Antibody variants against a Hyphomonas DUF2218 protein

The target is a DUF2218 domain-containing protein from Hyphomonas, possibly just one domain of it. The site is mostly helical, with a few loop residues, and mixes hydrophobic side chains with charges of both signs.

Target sequence: MITSTLVPTAKAEKYITQLARHWGHKFEVTEDAGTRIINFGAARCFLSAEPDALKATIETPSEDASKLEEVVADHLNRFAHREGPLTFNWTRLPA

The binder is an antibody Fv, starting as: VH: QVQLQESGPGLVKPSQTLSLTCSFSGFSLNDIFYYLGWIRQPSGKGLEWLAYIDGSDDTLYNPSLKSRLTISKDTSKNQVSLKITSVTAADTAVYFCARKLSIRNQYWGQGTLVTVSS VL: DIQMTQSTSSLSASVGDRVTITCRASQRIGVFFAWYQQKPGKAVKLLIYYAIILQSGVPSRFSGSGSGTDYTLTISSLQQEDFATYFCQQYNFDSWTFGQGTKLEIK

Here is the predicted structure of the unmutated complex.
Amino acid sequence: MITSTLVPTAKAEKYITQLARHWGHKFEVTEDAGTRIINFGAARCFLSAEPDALKATIETPSEDASKLEEVVADHLNRFAHREGPLTFNWTRLPA
Amino acid sequence: QVQLQESGPGLVKPSQTLSLTCSFSGFSLNDIFYYLGWIRQPSGKGLEWLAYIDGSDDTLYNPSLKSRLTISKDTSKNQVSLKITSVTAADTAVYFCARKLSIRNQYWGQGTLVTVSS
Amino acid sequence: DIQMTQSTSSLSASVGDRVTITCRASQRIGVFFAWYQQKPGKAVKLLIYYAIILQSGVPSRFSGSGSGTDYTLTISSLQQEDFATYFCQQYNFDSWTFGQGTKLEIK
């Protein structure tokens, strides 16, 4: 299962760097073509910056990504303290 | 459905070790993002967090109490336990078990009263 | 370690009053801040998270402010059911520290 959100913000690269550093203590974090990849084991989170948005994509073998979606959103919001809570609209992508 | 049930001794004598167990259902301790923890409330006073453990076995303890606290989990029994050594009357409180996925996704047990008295 | 201080332990007010409860953090915590309500014999109820966002089901008369070290819970028109104890909390990644509470009593 793959779900994705495009989060409006001008500070995507800042939040991605902060999240990758934070989770780098627990998980393997790699980068491919400007996309940060956080390996949770069976699941992965892909983070990339666009000019006015943060793109977050979750790849999981589970039929229900809602737990991972909530965790990723909660953590990104913790870094977004100066602009308030970010808006997340998760969409399931075709396999 | 998520359920949490605290179990404790009710009464403990000063200087002994207080042991608490939280039994739960409706989720797995092997999920890497759950935080399970203990919060207490002395009579007529505020809430004081004690300890938590997450799905990757990272633990965090309240620094003011850290030398007296041990949190552990037993995934085969769906239990999280807390021990508090060298108890005094100041440890008399209602003890809550709680599970947190995020700030807005929290479940609390009903609490169990522990009284420290000679 | 981060300490949360509610300098007022008790407030008296009447139904219809505008009530303000304050909380101070010992260092900057940004928006990692929440307000809770607790009535005697009941579990805590989350009111506000991220300093300003109302939890689902919380009446709009409740509001929060603050983003540094000083935080405020405001009840714009106090109702009978609002007499309770209110706790602030910081929830930085590594700790969950509560204030001592402010009891709101009938005047």
């Amino acid at each position: 299962m793959i779900t994705s959100t495009l989060v409006p913000t001008a500070k995507a690269e800042k939040y991605i760097t902060q999240l990758a550093r934070h989770w780098g203590h627990k998980f393997e974090v790699t980068e491919d073509a400007g996309t940060r990849i956080i390996n949770f084991g069976a699941a992965r989170c892909f983070l990339s910056a666009e000019p006015d948005a943060l793109k977050a994509t979750i790849e999981t073998p589970s039929e229900d990504a809602s737990k991972l979606e909530e965790v990723v959103a909660d953590h990104l919001n913790r870094f977004a303290h100066r602009e308030g809570p970010l808006t997340f609209n998760w969409t399931r992508l075709p396999a | 459905q998520v359920q949490l049930q605290e179990s404790g001794p009710g009464l403990v004598k000063p200087s002994q070790t207080l042991s608490l167990t939280c039994s739960f259902s409706g989720f797995s301790l092997n999920d890497i993002f759950y935080y399970l923890g203990w919060i207490r409330q002395p009579s007529g006073k505020g809430l004081e967090w004690l300890a938590y453990i997450d799905g990757s076995d990272d633990t965090l303890y309240n620094p003011s109490l850290k030398s007296r606290l041990t949190i552990s989990k037993d995934t085969s029994k769906n239990q999280v336990s807390l021990k508090i050594t060298s108890v005094t009357a100041a440890d008399t409180a209602v003890y809550f078990c709680a599970r947190k996925l995020s700030i807005r996704n929290q479940y609390w047990g009903q609490g169990t009263l522990v009284t420290v008295s000679s | 370690d981060i300490q949360m201080t509610q300098s007022t332990s008790s407030l008296s007010a009447s139904v219809g009053d505008r009530v303000t409860i304050t909380c101070r953090a010992s260092q900057r915590i940004g928006v990692f801040f929440a307000w809770y309500q607790q009535k005697p014999g009941k579990a805590v109820k989350l009111l506000i998270y991220y300093a300003i966002i109302l939890q689902s089901g919380v009446p709009s008369r409740f509001s929060g402010s603050g983003s540094g070290t000083d935080y405020t819970l405001t009840i714009s028109s106090l109702q009978q059911e609002d007499f309770a104890t209110y706790f602030c909390q910081q929830y930085n990644f590594d700790s969950w520290t509560f204030g001592q509470g402010t009891k709101l009593e009938i005047k």

Numbering runs sequentially along each chain and follows no antibody scheme. All structures and outcomes here are computed predictions that no experiment has checked. Each mutant is built on and compared with the running best, initially the starting design.

Mutant 1. Q: What does heavy-chain I32->P do in CDR-H1? A: It comes out ahead in the prediction and becomes the running best. Proline rests against target F27, as isoleucine does, and may help by stiffening the loop. Elsewhere, heavy-chain D58 gains a hydrogen bond to target H25, and light-chain V31 meets target G84.

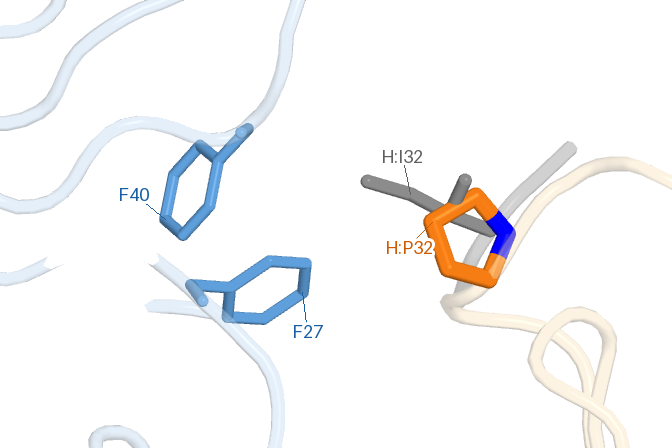
Heavy-chain I32->P near target F27 and F40, with the old side chain gray, the new one orange and target residues blue. Throughout, dashed lines are the polar contacts of just the one model drawn; the description keeps to bonds found in a majority of the models.

Mutant 2. Q: How does light-chain V31->T fare in CDR-L1? A: Predicted binding is about the same, so the running best stands. Valine sits against target G84, whereas the similarly shaped but polar threonine only grazes target H81. Heavy-chain D58 loses its salt bridge to target K26, and light-chain F32 its contact with target N77, at no evident net cost.

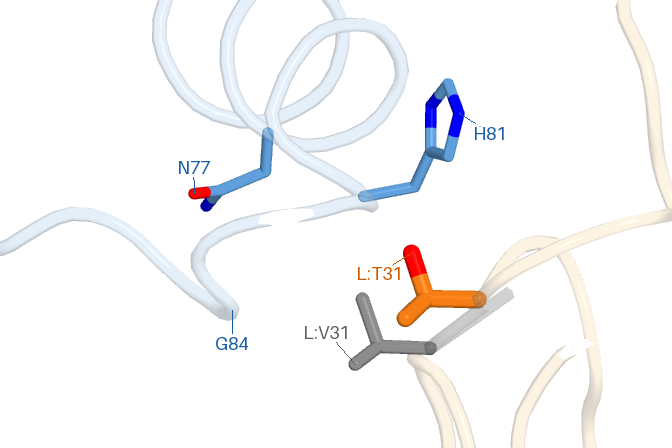
Light-chain V31->T with target N77, H81 and G84.

Mutant 3. Q: What follows from heavy-chain L101->E + S102->R in CDR-H3? A: The modelled interface deteriorates sharply, and both changes are dropped. In the running best, leucine lies against target K67 and V71, while serine hydrogen-bonds to target E70 and touches D74. The mutant cannot be placed reliably. Two new charges may fit poorly here, but their effects are not separated.

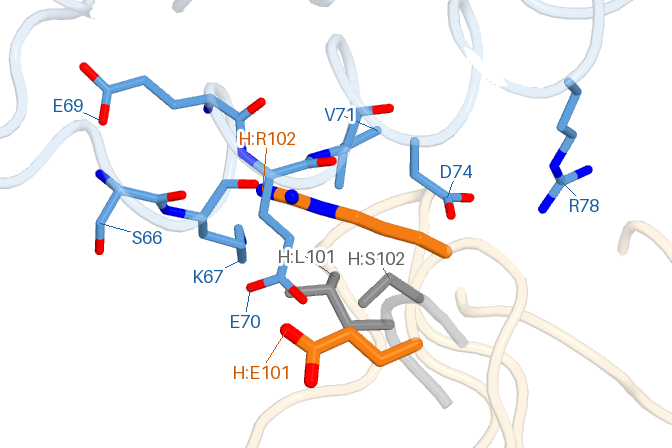
Heavy-chain L101->E + S102->R overlaid on the earlier pose, near target K67, E70, V71 and D74.

Mutant 4. Q: What about heavy-chain S102->R alone? A: It is predicted to bind far more weakly, so serine stays. No dependable binding geometry emerges. Although target E70 and D74 are acidic, arginine is probably too long for the space where a small hydroxyl bonds to E70.

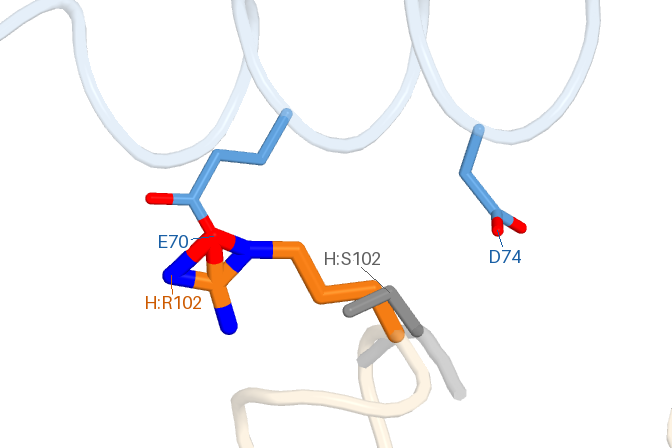
Heavy-chain S102->R with target E70 and D74.

Mutant 5. Q: How does heavy-chain D54->W perform in CDR-H2? A: It underperforms badly in silico and is set aside. Aspartate forms a salt bridge with target K26; with tryptophan, the binder's placement is uncertain. The lost charge, the added bulk or both may be responsible.

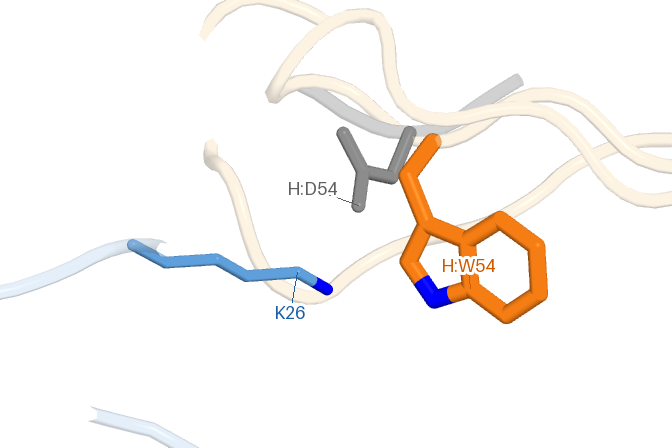
Heavy-chain D54->W with target K26.

Mutant 6. Q: What happens with light-chain F32->L in CDR-L1? A: The modelled interface improves, giving a new running best. Leucine keeps the contacts with target R78 and H81 but not N77, and heavy-chain D58 loses its salt bridge to target K26. Light-chain V31 now touches target H81, and their backbones share a hydrogen bond, suggesting that the smaller side chain lets the loop settle closer.

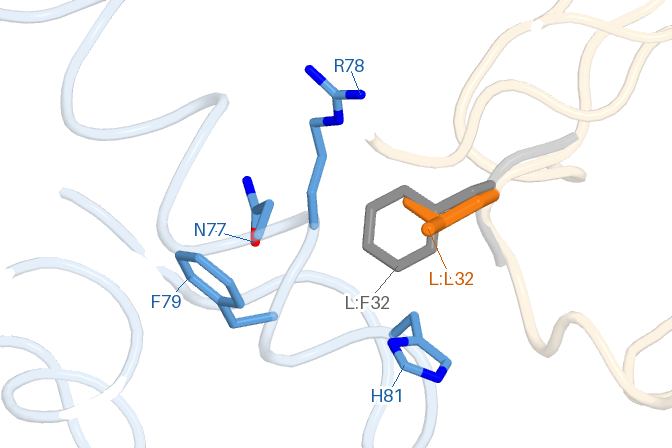
Light-chain F32->L with target N77, R78, F79 and H81.

Mutant 7. Q: What is the effect of heavy-chain R104->N in CDR-H3? A: It comes out roughly level in the prediction and is not kept. A salt bridge with target E70 dwindles to a glancing contact. Perhaps in compensation, heavy-chain D58 pairs with target K26 again and heavy-chain F33 reaches target W23.

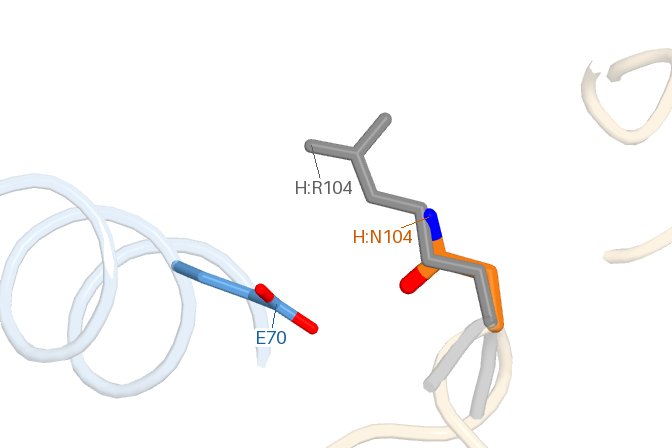
Heavy-chain R104->N with target E70.

Mutant 8. Q: How does heavy-chain L101->Q compare? A: It falls far behind in the prediction, and leucine remains. Glutamine still touches target K67 and V71, and light-chain V31 adds a contact with target P85, so contacts alone do not explain the drop. Burying a polar amide against valine and the lysine's hydrocarbon stem may be costly.

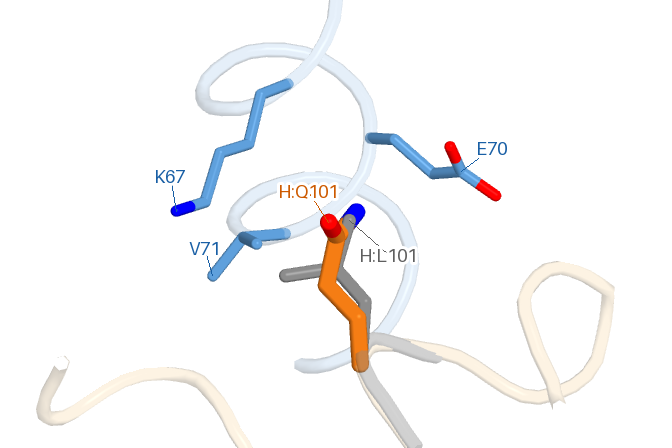
Heavy-chain L101->Q with target K67, E70 and V71.

Mutant 9. Q: What comes of heavy-chain S102->T + R104->S? A: The mutant is predicted to bind more tightly, and both changes enter the running best. Threonine preserves the hydrogen bond to target E70 and the contact with D74 and, with its extra methyl group, also reaches target V71. Serine at 104 gives up the salt bridge to E70. The added packing is a plausible cause, but neither change is tested alone.

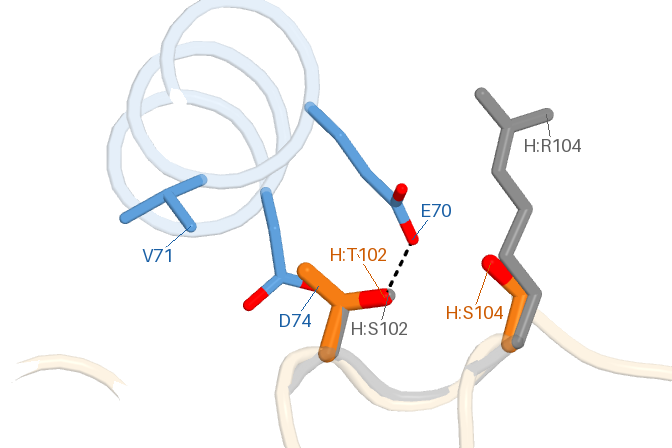
Heavy-chain S102->T + R104->S with target E70, V71 and D74.

Mutant 10. Q: How does heavy-chain L101->K + light-chain F93->T fare? A: It underperforms severely in silico and is discarded, with no trustworthy arrangement of the complex. Lysine puts a charge where leucine meets target K67 and V71, while threonine removes a CDR-L3 ring that lies against target H22, H75, R78 and F79. Either could account for the loss.

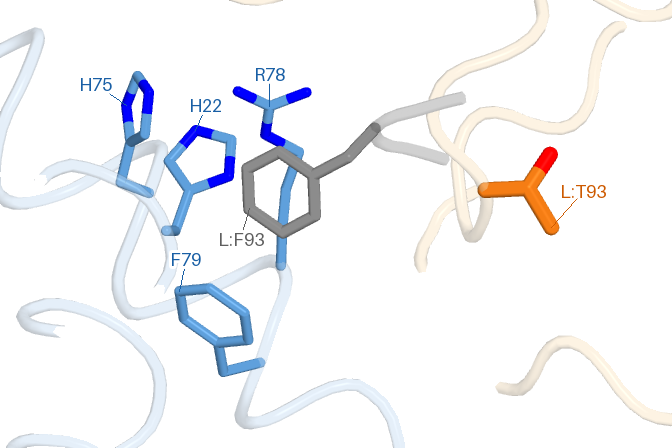
Light-chain F93->T overlaid on the earlier pose, with target H22, H75, R78 and F79.

Mutant 11. Q: What does heavy-chain Y35->Q + D54->P do across CDR-H1 and CDR-H2? A: Predicted binding is much weaker, and neither change is kept. Both original residues hold target K26, tyrosine by a hydrogen bond and aspartate by a salt bridge. Replacing the two together may be why the model cannot settle on a placement.

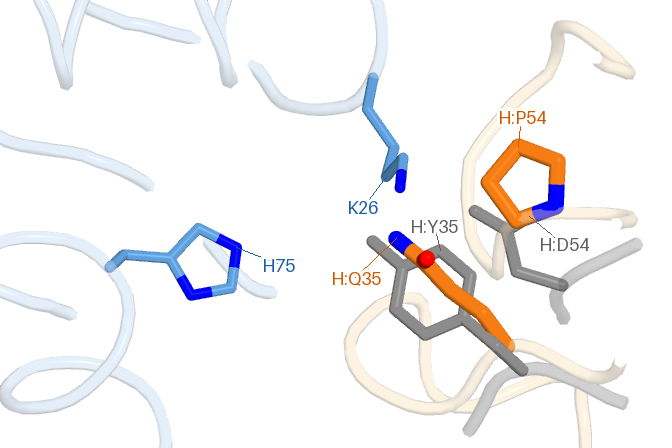
Heavy-chain Y35->Q + D54->P overlaid on the earlier pose, with target K26 and H75.

Mutant 12. Q: What happens with heavy-chain F33->W in CDR-H1? A: It comes out behind in the prediction, so phenylalanine stays. Both side chains nestle among target W23, F27, F40, L68 and V71, but with tryptophan, heavy-chain Y35 loses its hydrogen bond to target K26. The larger ring system may nudge the loop out of position.

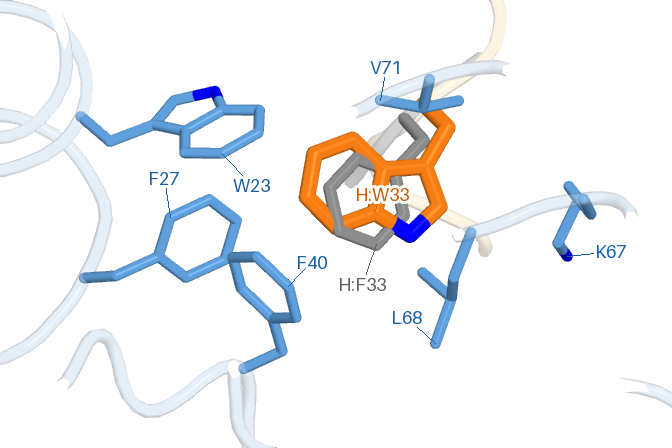
Heavy-chain F33->W with target W23, F27, F40, K67, L68 and V71.

Mutant 13. Q: How does light-chain V31->S perform? A: The mutant is about even in silico, and the running best is unchanged. Serine retains the backbone hydrogen bond with target H81 and adds a side-chain bond to that residue's backbone, but forfeits valine's packing against target H81 and G84. The gain and loss appear to cancel.

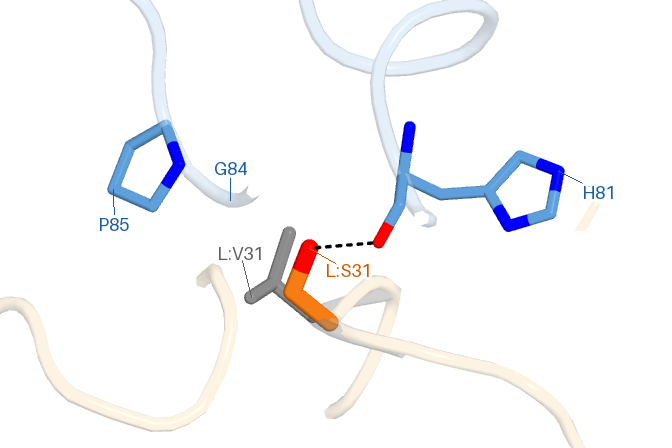
Light-chain V31->S with target H81, G84 and P85.

Mutant 14. Q: What follows from heavy-chain L101->P? A: The modelled interface deteriorates greatly, and the change is rejected. Leucine's contacts with target K67 and V71 give way to an ill-defined complex. Proline is nonpolar, but it probably lacks the reach and may distort CDR-H3.

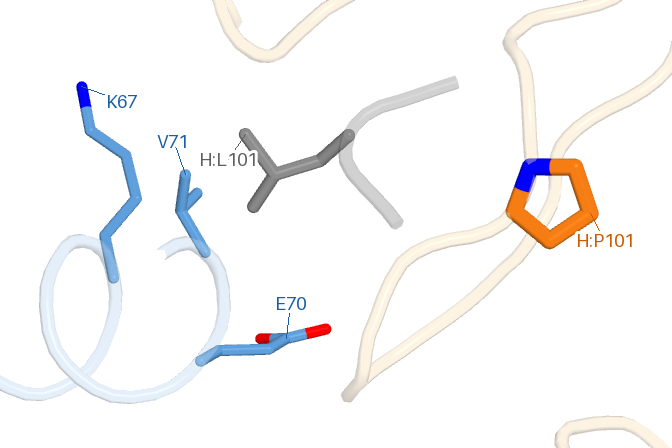
Heavy-chain L101->P overlaid on the earlier pose, with target K67, E70 and V71.

Mutant 15. Q: What is the effect of heavy-chain N105->L in CDR-H3? A: It is predicted to bind far more weakly, so asparagine is retained. Asparagine only brushes target E70, and leucine makes no lasting target contact. Although heavy-chain I103 now meets target R78, hydrogen bonds vanish between heavy-chain T102 and target E70, and between light-chain V31 and target H81. Asparagine may therefore help hold the binding loops in place.

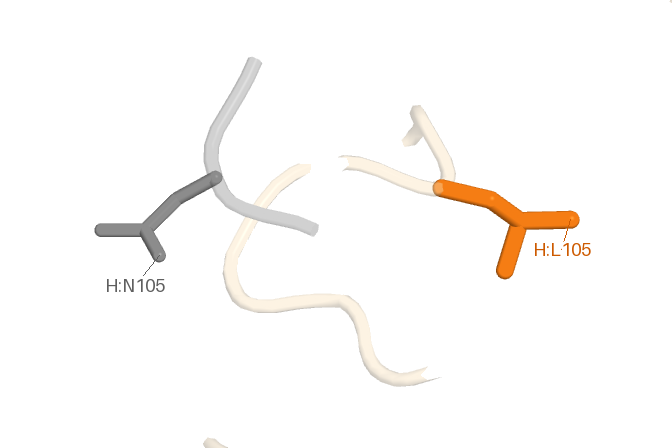
Heavy-chain N105->L, with the old binder overlaid on the new pose and no target residue near enough to draw.

Mutant 16. Q: How does heavy-chain D57->G + light-chain V31->T compare? A: It outperforms the running best in silico and replaces it. Threonine keeps the backbone bond with target H81 and the contact with G84, and adds a hydroxyl bond to the H81 backbone. Light-chain Y50 gains a hydrogen bond to the backbone of target D74. Heavy-chain position 57, in CDR-H2, has no stable target contact before or after, but could act indirectly. Credit stays unassigned, since V31->T alone makes little difference in mutant 2, on an earlier background.

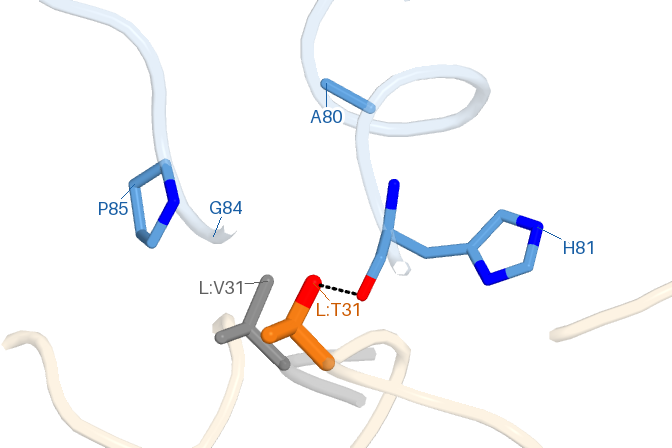
Light-chain V31->T with target A80, H81, G84 and P85.

Mutant 17. Q: What comes of heavy-chain L101->N + light-chain F93->Q? A: The pair lands far behind in the prediction and is not adopted. No convincing complex forms in the model. Leucine leans on target K67 and V71, whereas the phenylalanine now only skims target R78. Mutant 8 makes the loss of leucine the likelier cause, though this pair cannot establish that.

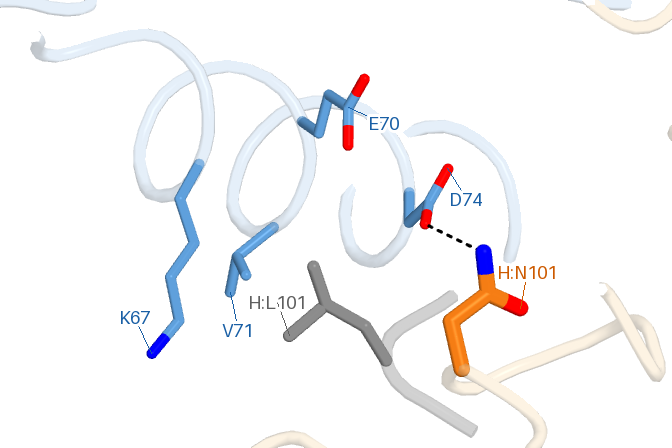
Heavy-chain L101->N with target K67, E70, V71 and D74.

The overall best is mutant 16, predicted to bind far more tightly than the start. It carries heavy-chain I32->P + D57->G + S102->T + R104->S and light-chain V31->T + F32->L.

Its sequence: VH: QVQLQESGPGLVKPSQTLSLTCSFSGFSLNDPFYYLGWIRQPSGKGLEWLAYIDGSGDTLYNPSLKSRLTISKDTSKNQVSLKITSVTAADTAVYFCARKLTISNQYWGQGTLVTVSS VL: DIQMTQSTSSLSASVGDRVTITCRASQRIGTLFAWYQQKPGKAVKLLIYYAIILQSGVPSRFSGSGSGTDYTLTISSLQQEDFATYFCQQYNFDSWTFGQGTKLEIK

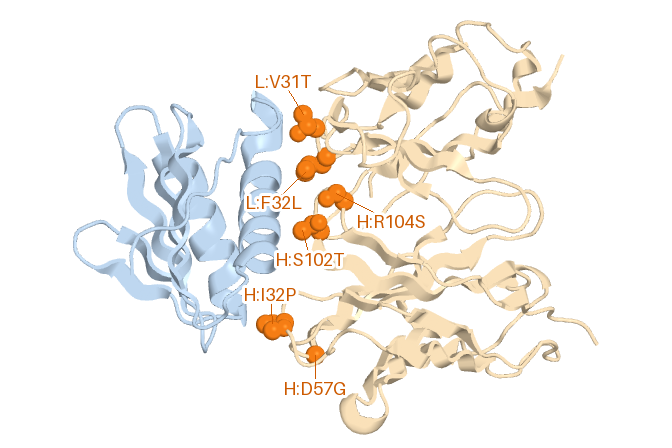
The final complex, with the target pale blue, the binder pale orange and side chains that differ from the start as orange spheres.

The predictions favor a hydrophobic center of well-sized side chains: phenylalanine at heavy-chain 33 among target W23, F27, F40, L68 and V71, proline at heavy-chain 32 against target F27, and leucine at heavy-chain 101 against target K67 and V71. Polar partners surround it. Heavy-chain Y35 and D54 hold target K26, while a small hydroxyl residue at heavy-chain 102 and asparagine at 105 engage target E70. On the light chain, the favored combination is leucine at 32, against target R78 and H81, and threonine at 31, which both packs and hydrogen-bonds. Heavy-chain D31 pairs with target K67, light-chain Y50 bonds to target D74, and light-chain I52 and I53 cover target P85, though no mutant tests these.

The predictions argue against polar, charged or proline replacements at heavy-chain 101, and against tryptophan at heavy-chain 33 or 54, arginine at 102 and leucine at 105. Close fit appears to matter more than charge pairing around target E70, where the salt bridge from heavy-chain R104 seems dispensable.